# Editing a nanobody against a bacterial helix-turn-helix protein

The target is a bacterial HTH cro/C1-type domain-containing protein. The binding site spans helices and neighbouring loops, mixing hydrophobic and charged side chains.

Target sequence: MIMFKNGMRPVHPGEILREDYLVPLELSANALARRLHVPAPRINDIVRERRGISADTAMRLARYFGGDARSWLDLQAAYDLRVAEIENLRRIEREITPAAA

Starting nanobody: EVQLLESGGGEVQPGGSLRLSCAASGFPISIKVMSWYRQAPGKQREWVSVINPLGLTFYAESVKGRFTISRDNAKNTLYLQMSSLRAEDTAVYYCAKSESLSLKKALENIAYWGQGTLVTVKP

Every structure and outcome here is computed, and none comes from a binding experiment.

At the start, the binder's CDR2 loop sets Leu54 against the target's Tyr21, Ser71, Trp72 and Leu75. In CDR3, Leu101 rests on the target's Val11 and Ile16, while the backbone of Leu103 hydrogen-bonds to the target's Asp20. Each trial edits the current lead, the best binder so far, and is judged against it.

1. Q: Does the Ser100Asp variant retain less predicted affinity than the starting design? A: No, it holds far more. In CDR3, serine has no steady partner, whereas aspartate forms a salt bridge with the target's Arg9. That pairing probably outweighs losses elsewhere, including the hydrogen bond from binder Asn52 to target Asp20. This variant becomes the current lead.

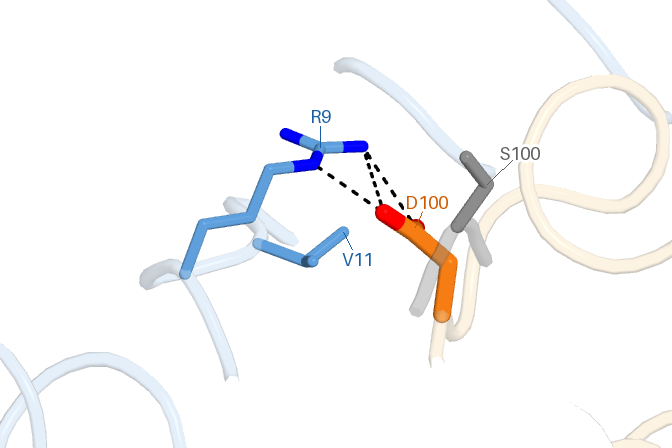
Ser100Asp, with the old side chain gray, the new one orange, and the target's Arg9 and Val11 blue. These views use one predicted model apiece and draw its polar contacts as dashes; only those that persist from model to model count as bonds in the text.

2. Q: Is Leu54Gln with Glu99Thr a gain or a loss? A: A predicted loss. Glutamine hydrogen-bonds to the backbone of the target's Ser71 but gives up its Tyr21, plausibly a poor trade in a hydrophobic patch. Position 99 in CDR3 only grazes the target either way, though its share is unresolved.

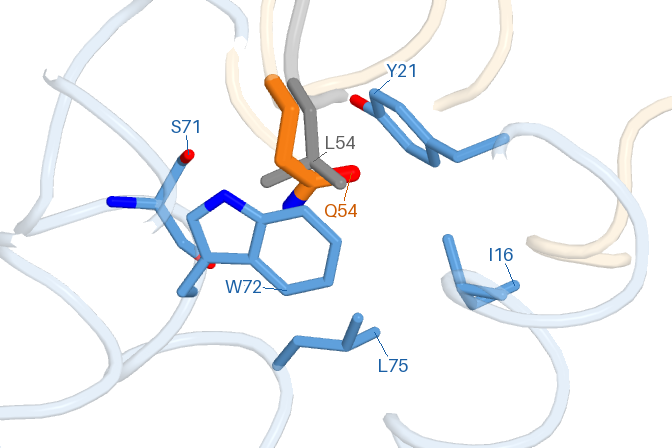
Leu54Gln among the target's Ile16, Tyr21, Ser71, Trp72 and Leu75.

3. Q: Is Phe58Thr with Ser102Ala affinity-enhancing, reducing or neutral? A: Neutral in the model, so the current lead stays. Threonine in CDR2 drops phenylalanine's contact with the target's Pro24, while position 102 in CDR3 shifts from the target's Glu15 to Glu19. Neither original side chain looks essential.

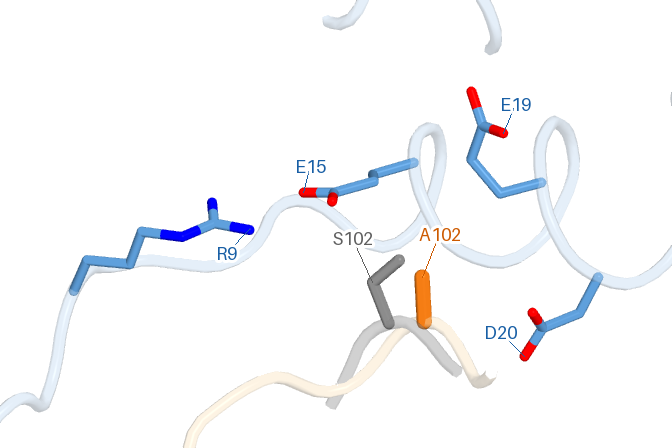
Ser102Ala near the target's Arg9, Glu15, Glu19 and Asp20.

4. Q: Consider Ser102Tyr. Does it raise, lower or preserve binding? A: It sharply lowers predicted binding. Tyrosine reaches the target's Glu19 as well as Glu15, but the binder's Lys105 loses its salt bridge to that same Glu15. The ring may be too bulky here.

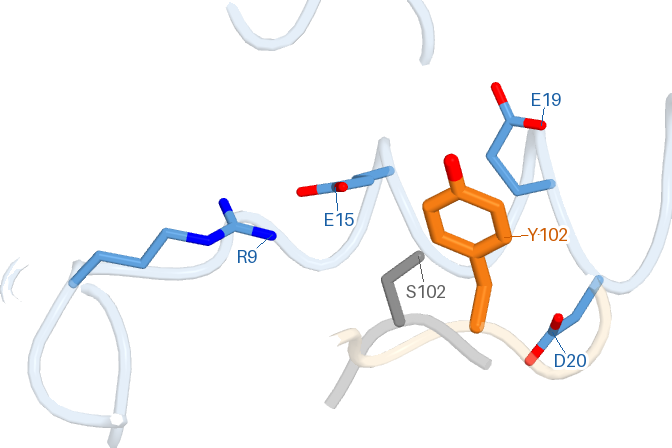
Ser102Tyr near the target's Arg9, Glu15, Glu19 and Asp20.

5. Q: Is Ser102Arg a favourable change? A: No, it is predicted to be strongly unfavourable. Arginine gains a salt bridge with the target's Glu15 but brings positive charge near its Arg9, and the binder's Asp100 loses its bridge there. The new charge pair seems to cost a more valuable one.

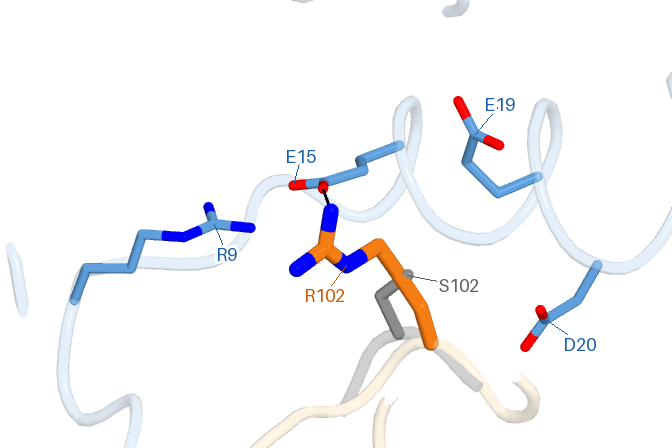
Ser102Arg near the target's Arg9, Glu15, Glu19 and Asp20.

6. Q: What is the expected effect of Leu54Phe with Ser102Thr? A: Binding is expected to diminish greatly. Both new side chains keep the old partners and add the target's Ile16, while binder contacts with the target's Pro24 and Arg9 slip. Crowding by phenylalanine is possible, but this trial alone cannot separate the edits.

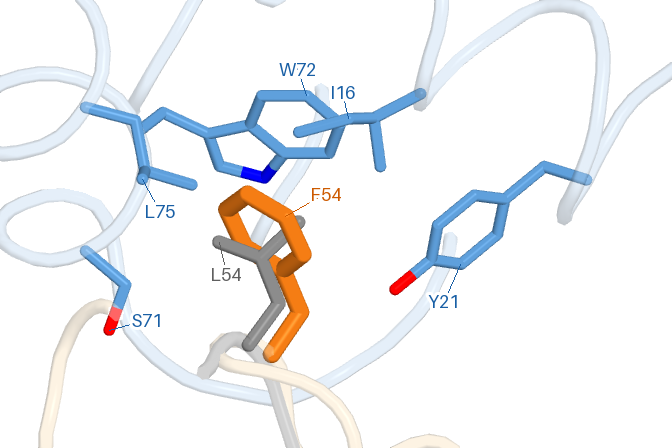
Leu54Phe among the target's Ile16, Tyr21, Ser71, Trp72 and Leu75.

7. Q: Does Ser102Thr alone leave less affinity than the current lead has? A: No, predicted affinity is about the same, and the edit is set aside. Threonine's extra methyl group extends contact from the target's Glu15 to Ile16 and Glu19. Its harmlessness points to Leu54Phe as the problem in trial 6.

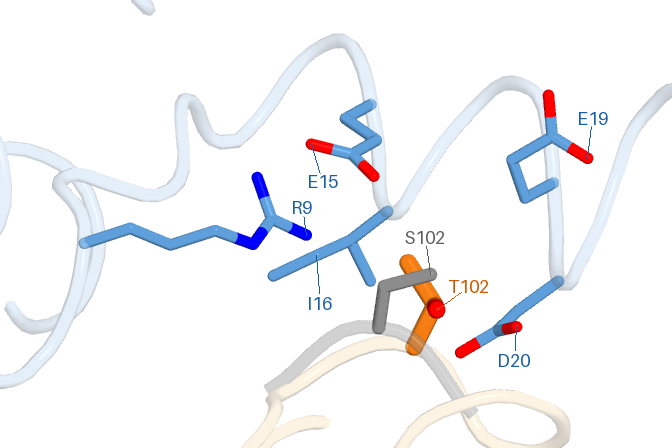
Ser102Thr near the target's Arg9, Glu15, Ile16, Glu19 and Asp20.

8. Q: Is Leu54Lys a gain or a loss? A: A large predicted loss. The model cannot place this variant reliably, so there are no new contacts to read. Leucine's site between the target's Tyr21, Trp72 and Leu75 presumably offers little compensation for burying a charge.

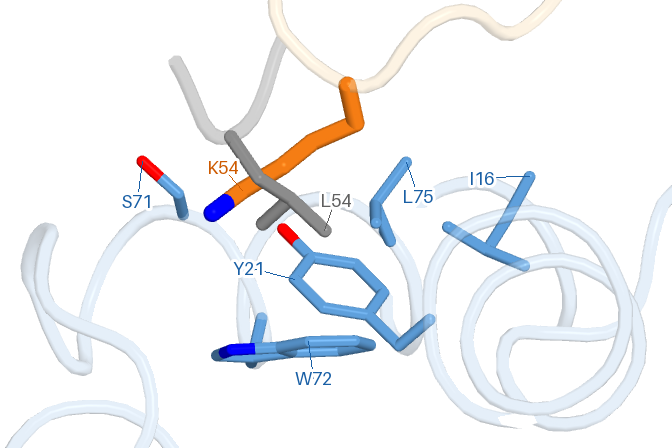
Leu54Lys with the target's Ile16, Tyr21, Ser71, Trp72 and Leu75.

9. Q: Is Asn52Asp affinity-enhancing, reducing or neutral? A: Strongly affinity-reducing, as computed. This CDR2 asparagine only brushes the target's Ile16, Asp20 and Tyr21. Aspartate puts a negative charge beside that Asp20, and the binder's Leu103 loses its backbone hydrogen bond there, suggesting repulsion.

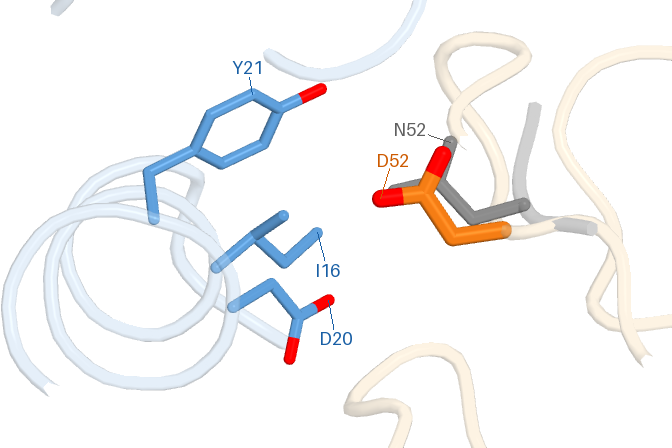
Asn52Asp beside the target's Ile16, Asp20 and Tyr21.

10. Q: Consider Lys32Ser with Glu108Ala. Does the pair raise, lower or preserve binding? A: It raises predicted binding, and both edits join the current lead. Neither position, in CDR1 and CDR3 respectively, touches the target steadily before or after. Elsewhere, the binder's Ile31 gains the target's Asp74 and Leu75, and binder Pro53 also meets that leucine, while other contacts fade. The benefit seems indirect and cannot be assigned to either edit.

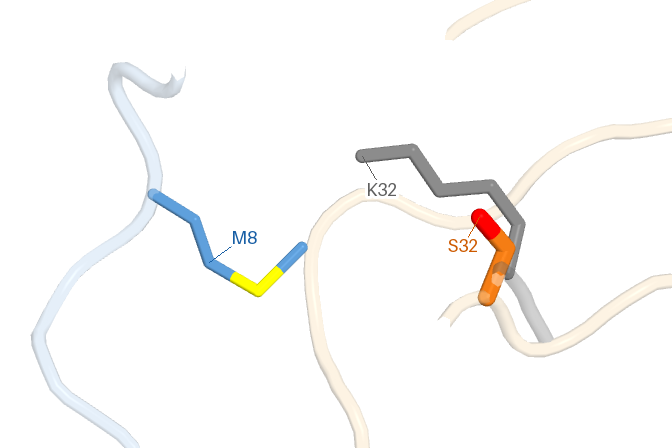
Lys32Ser shown with the target's Met8.

11. Q: Is Leu54Ile with Leu101Asn favourable? A: No, the prediction is unfavourable. Isoleucine keeps leucine's partners, but asparagine at 101 lets go of the target's Met8 and Ile16, retaining only Val11. Lost hydrophobic packing is a likely cause, although isoleucine's different branching could contribute.

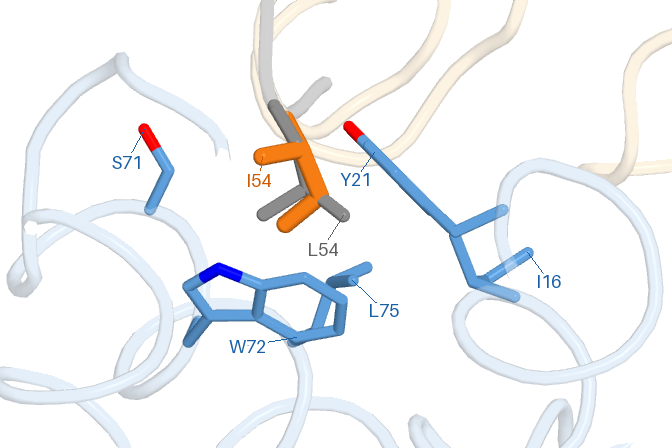
Leu54Ile among the target's Ile16, Tyr21, Ser71, Trp72 and Leu75.

12. Q: What should we expect from Asn52Tyr? A: Much weaker predicted binding, with no trustworthy placement on the target. Asparagine already skims the target's Ile16, Asp20 and Tyr21, so there may be no room for an aromatic ring.

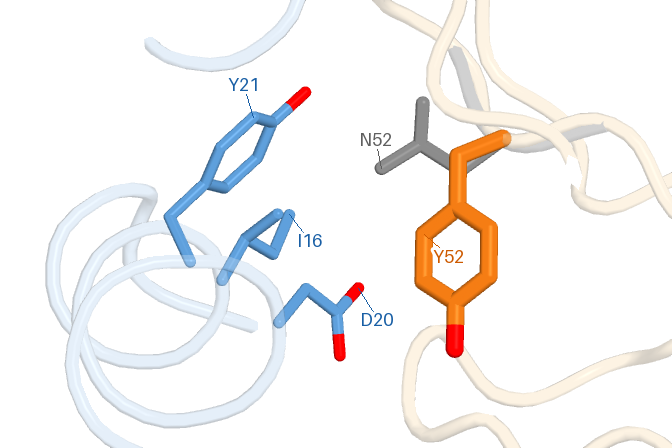
Asn52Tyr, overlaid on the earlier design's pose, with the target's Ile16, Asp20 and Tyr21.

13. Q: Does the variant with Phe27Ser and Leu103Phe retain less affinity than the current lead? A: Yes, it is predicted to retain less. Position 27 in CDR1 has no steady partner in either model, and phenylalanine at 103 keeps leucine's packing and backbone bond to the target's Asp20. The binder's Ile31 and Pro53 come off the target's Leu75, but the local contacts don't explain why.

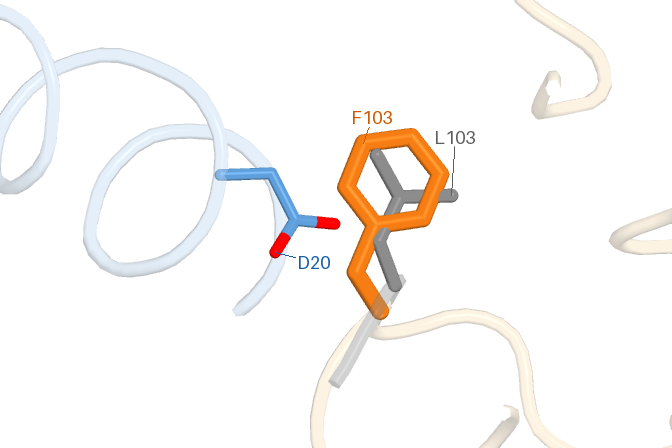
Leu103Phe beside the target's Asp20.

14. Q: Is Ser102Thr a gain or a loss on the current lead? A: A predicted gain, and it is carried forward. Threonine again adds the target's Ile16 and Glu19 to serine's contact with Glu15, this time with nothing lost elsewhere. The contrast with trial 7 suggests that its value depends on the background, which now includes Lys32Ser and Glu108Ala.

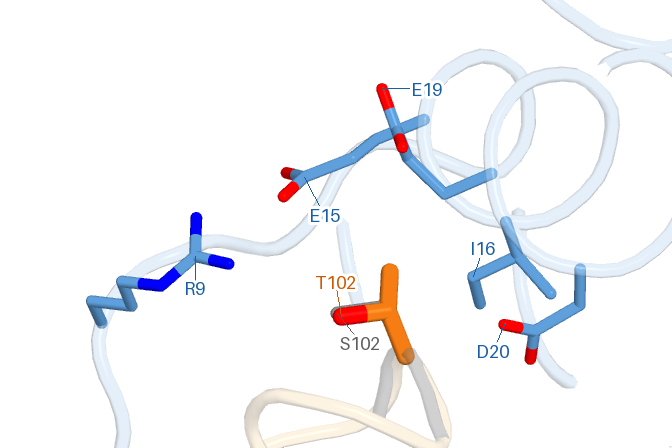
Ser102Thr near the target's Arg9, Glu15, Ile16, Glu19 and Asp20.

15. Q: Is Asp100Lys affinity-enhancing, reducing or neutral? A: Affinity-reducing in the model. Lysine forfeits the salt bridge with the target's Arg9 and merely grazes its Gly7, while binder Leu101 loses target Met8. Removing aspartate's negative charge from near the target's Glu15 apparently does not compensate.

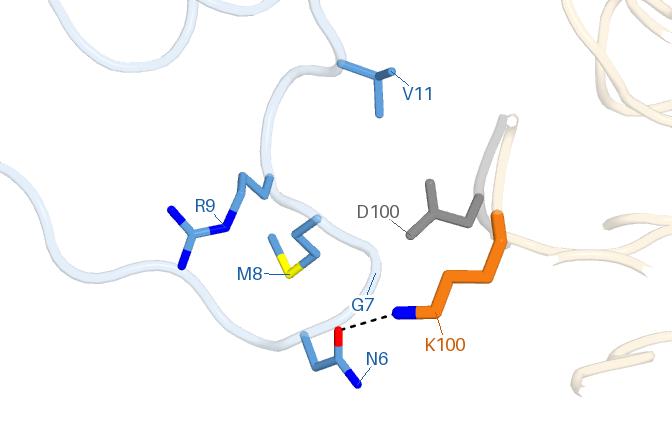
Asp100Lys with the target's Asn6, Gly7, Met8, Arg9 and Val11.

16. Q: Consider Pro53Phe with Leu103Arg. Does the pair raise, lower or preserve binding? A: It greatly lowers predicted binding. Phenylalanine still meets the target's Leu75, but binder Ile31 loses its hold on that helix. Arginine keeps the backbone bond to the target's Asp20 without leucine's packing. Either that loss or the removal of proline's rigidity from CDR2 could be responsible.

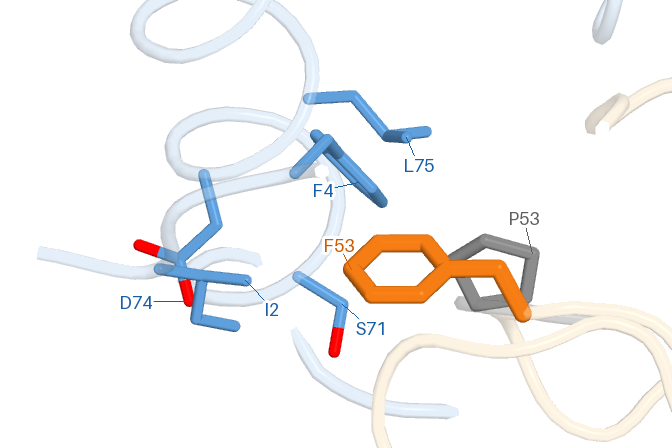
Pro53Phe with the target's Ile2, Phe4, Ser71, Asp74 and Leu75.

17. Q: What is the expected effect of Leu54Asp with Leu56His? A: Binding is expected to fall steeply. Aspartate trades all of leucine's packing for a hydrogen bond to the target's Tyr21. Histidine, also in CDR2, stays on that tyrosine but leaves the target's Asp20. Together they probably make the loop too polar for this patch.

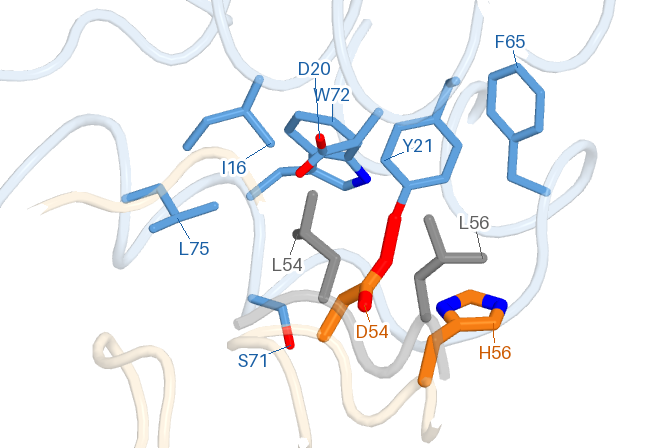
Leu54Asp and Leu56His with the target's Ile16, Asp20, Tyr21, Phe65, Ser71, Trp72 and Leu75.

The best design overall comes from trial 14 and carries Lys32Ser, Ser100Asp, Ser102Thr and Glu108Ala. It is predicted to bind far better than the start, with a confidently modelled interface.

Final sequence: EVQLLESGGGEVQPGGSLRLSCAASGFPISISVMSWYRQAPGKQREWVSVINPLGLTFYAESVKGRFTISRDNAKNTLYLQMSSLRAEDTAVYYCAKSEDLTLKKALANIAYWGQGTLVTVKP

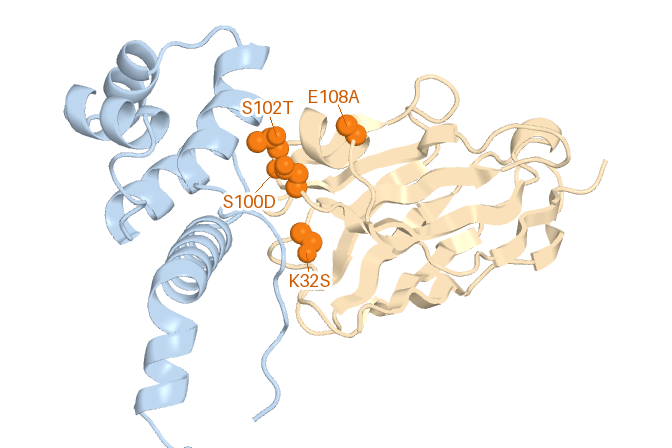
The final complex, with the target pale blue, the binder pale orange, and side chains that differ from the start as orange spheres.

So what does this target want? The predictions favour a hydrophobic core with a close fit. That means binder Leu54 against the target's Tyr21, Trp72 and Leu75, flanked by binder Ile31, Pro53 and Leu56. In CDR3, Leu101 covers the target's Met8, Val11 and Ile16, and binder Leu103 holds the target's Asp20 through packing and a backbone hydrogen bond. In the final model, the binder's Phe27 and Pro28 also lie against the target's Phe4.

Around that core, the predictions favour matched charges, with binder Asp100 facing target Arg9 and binder Lys105 facing target Glu15. Binder position 102 does best small, with threonine preferred once Ser32 and Ala108 are present. The predictions argue against charge or an aromatic ring at binder position 54, acid or bulk at 52, positive charge at 100, and large side chains at 102, even when they add contacts.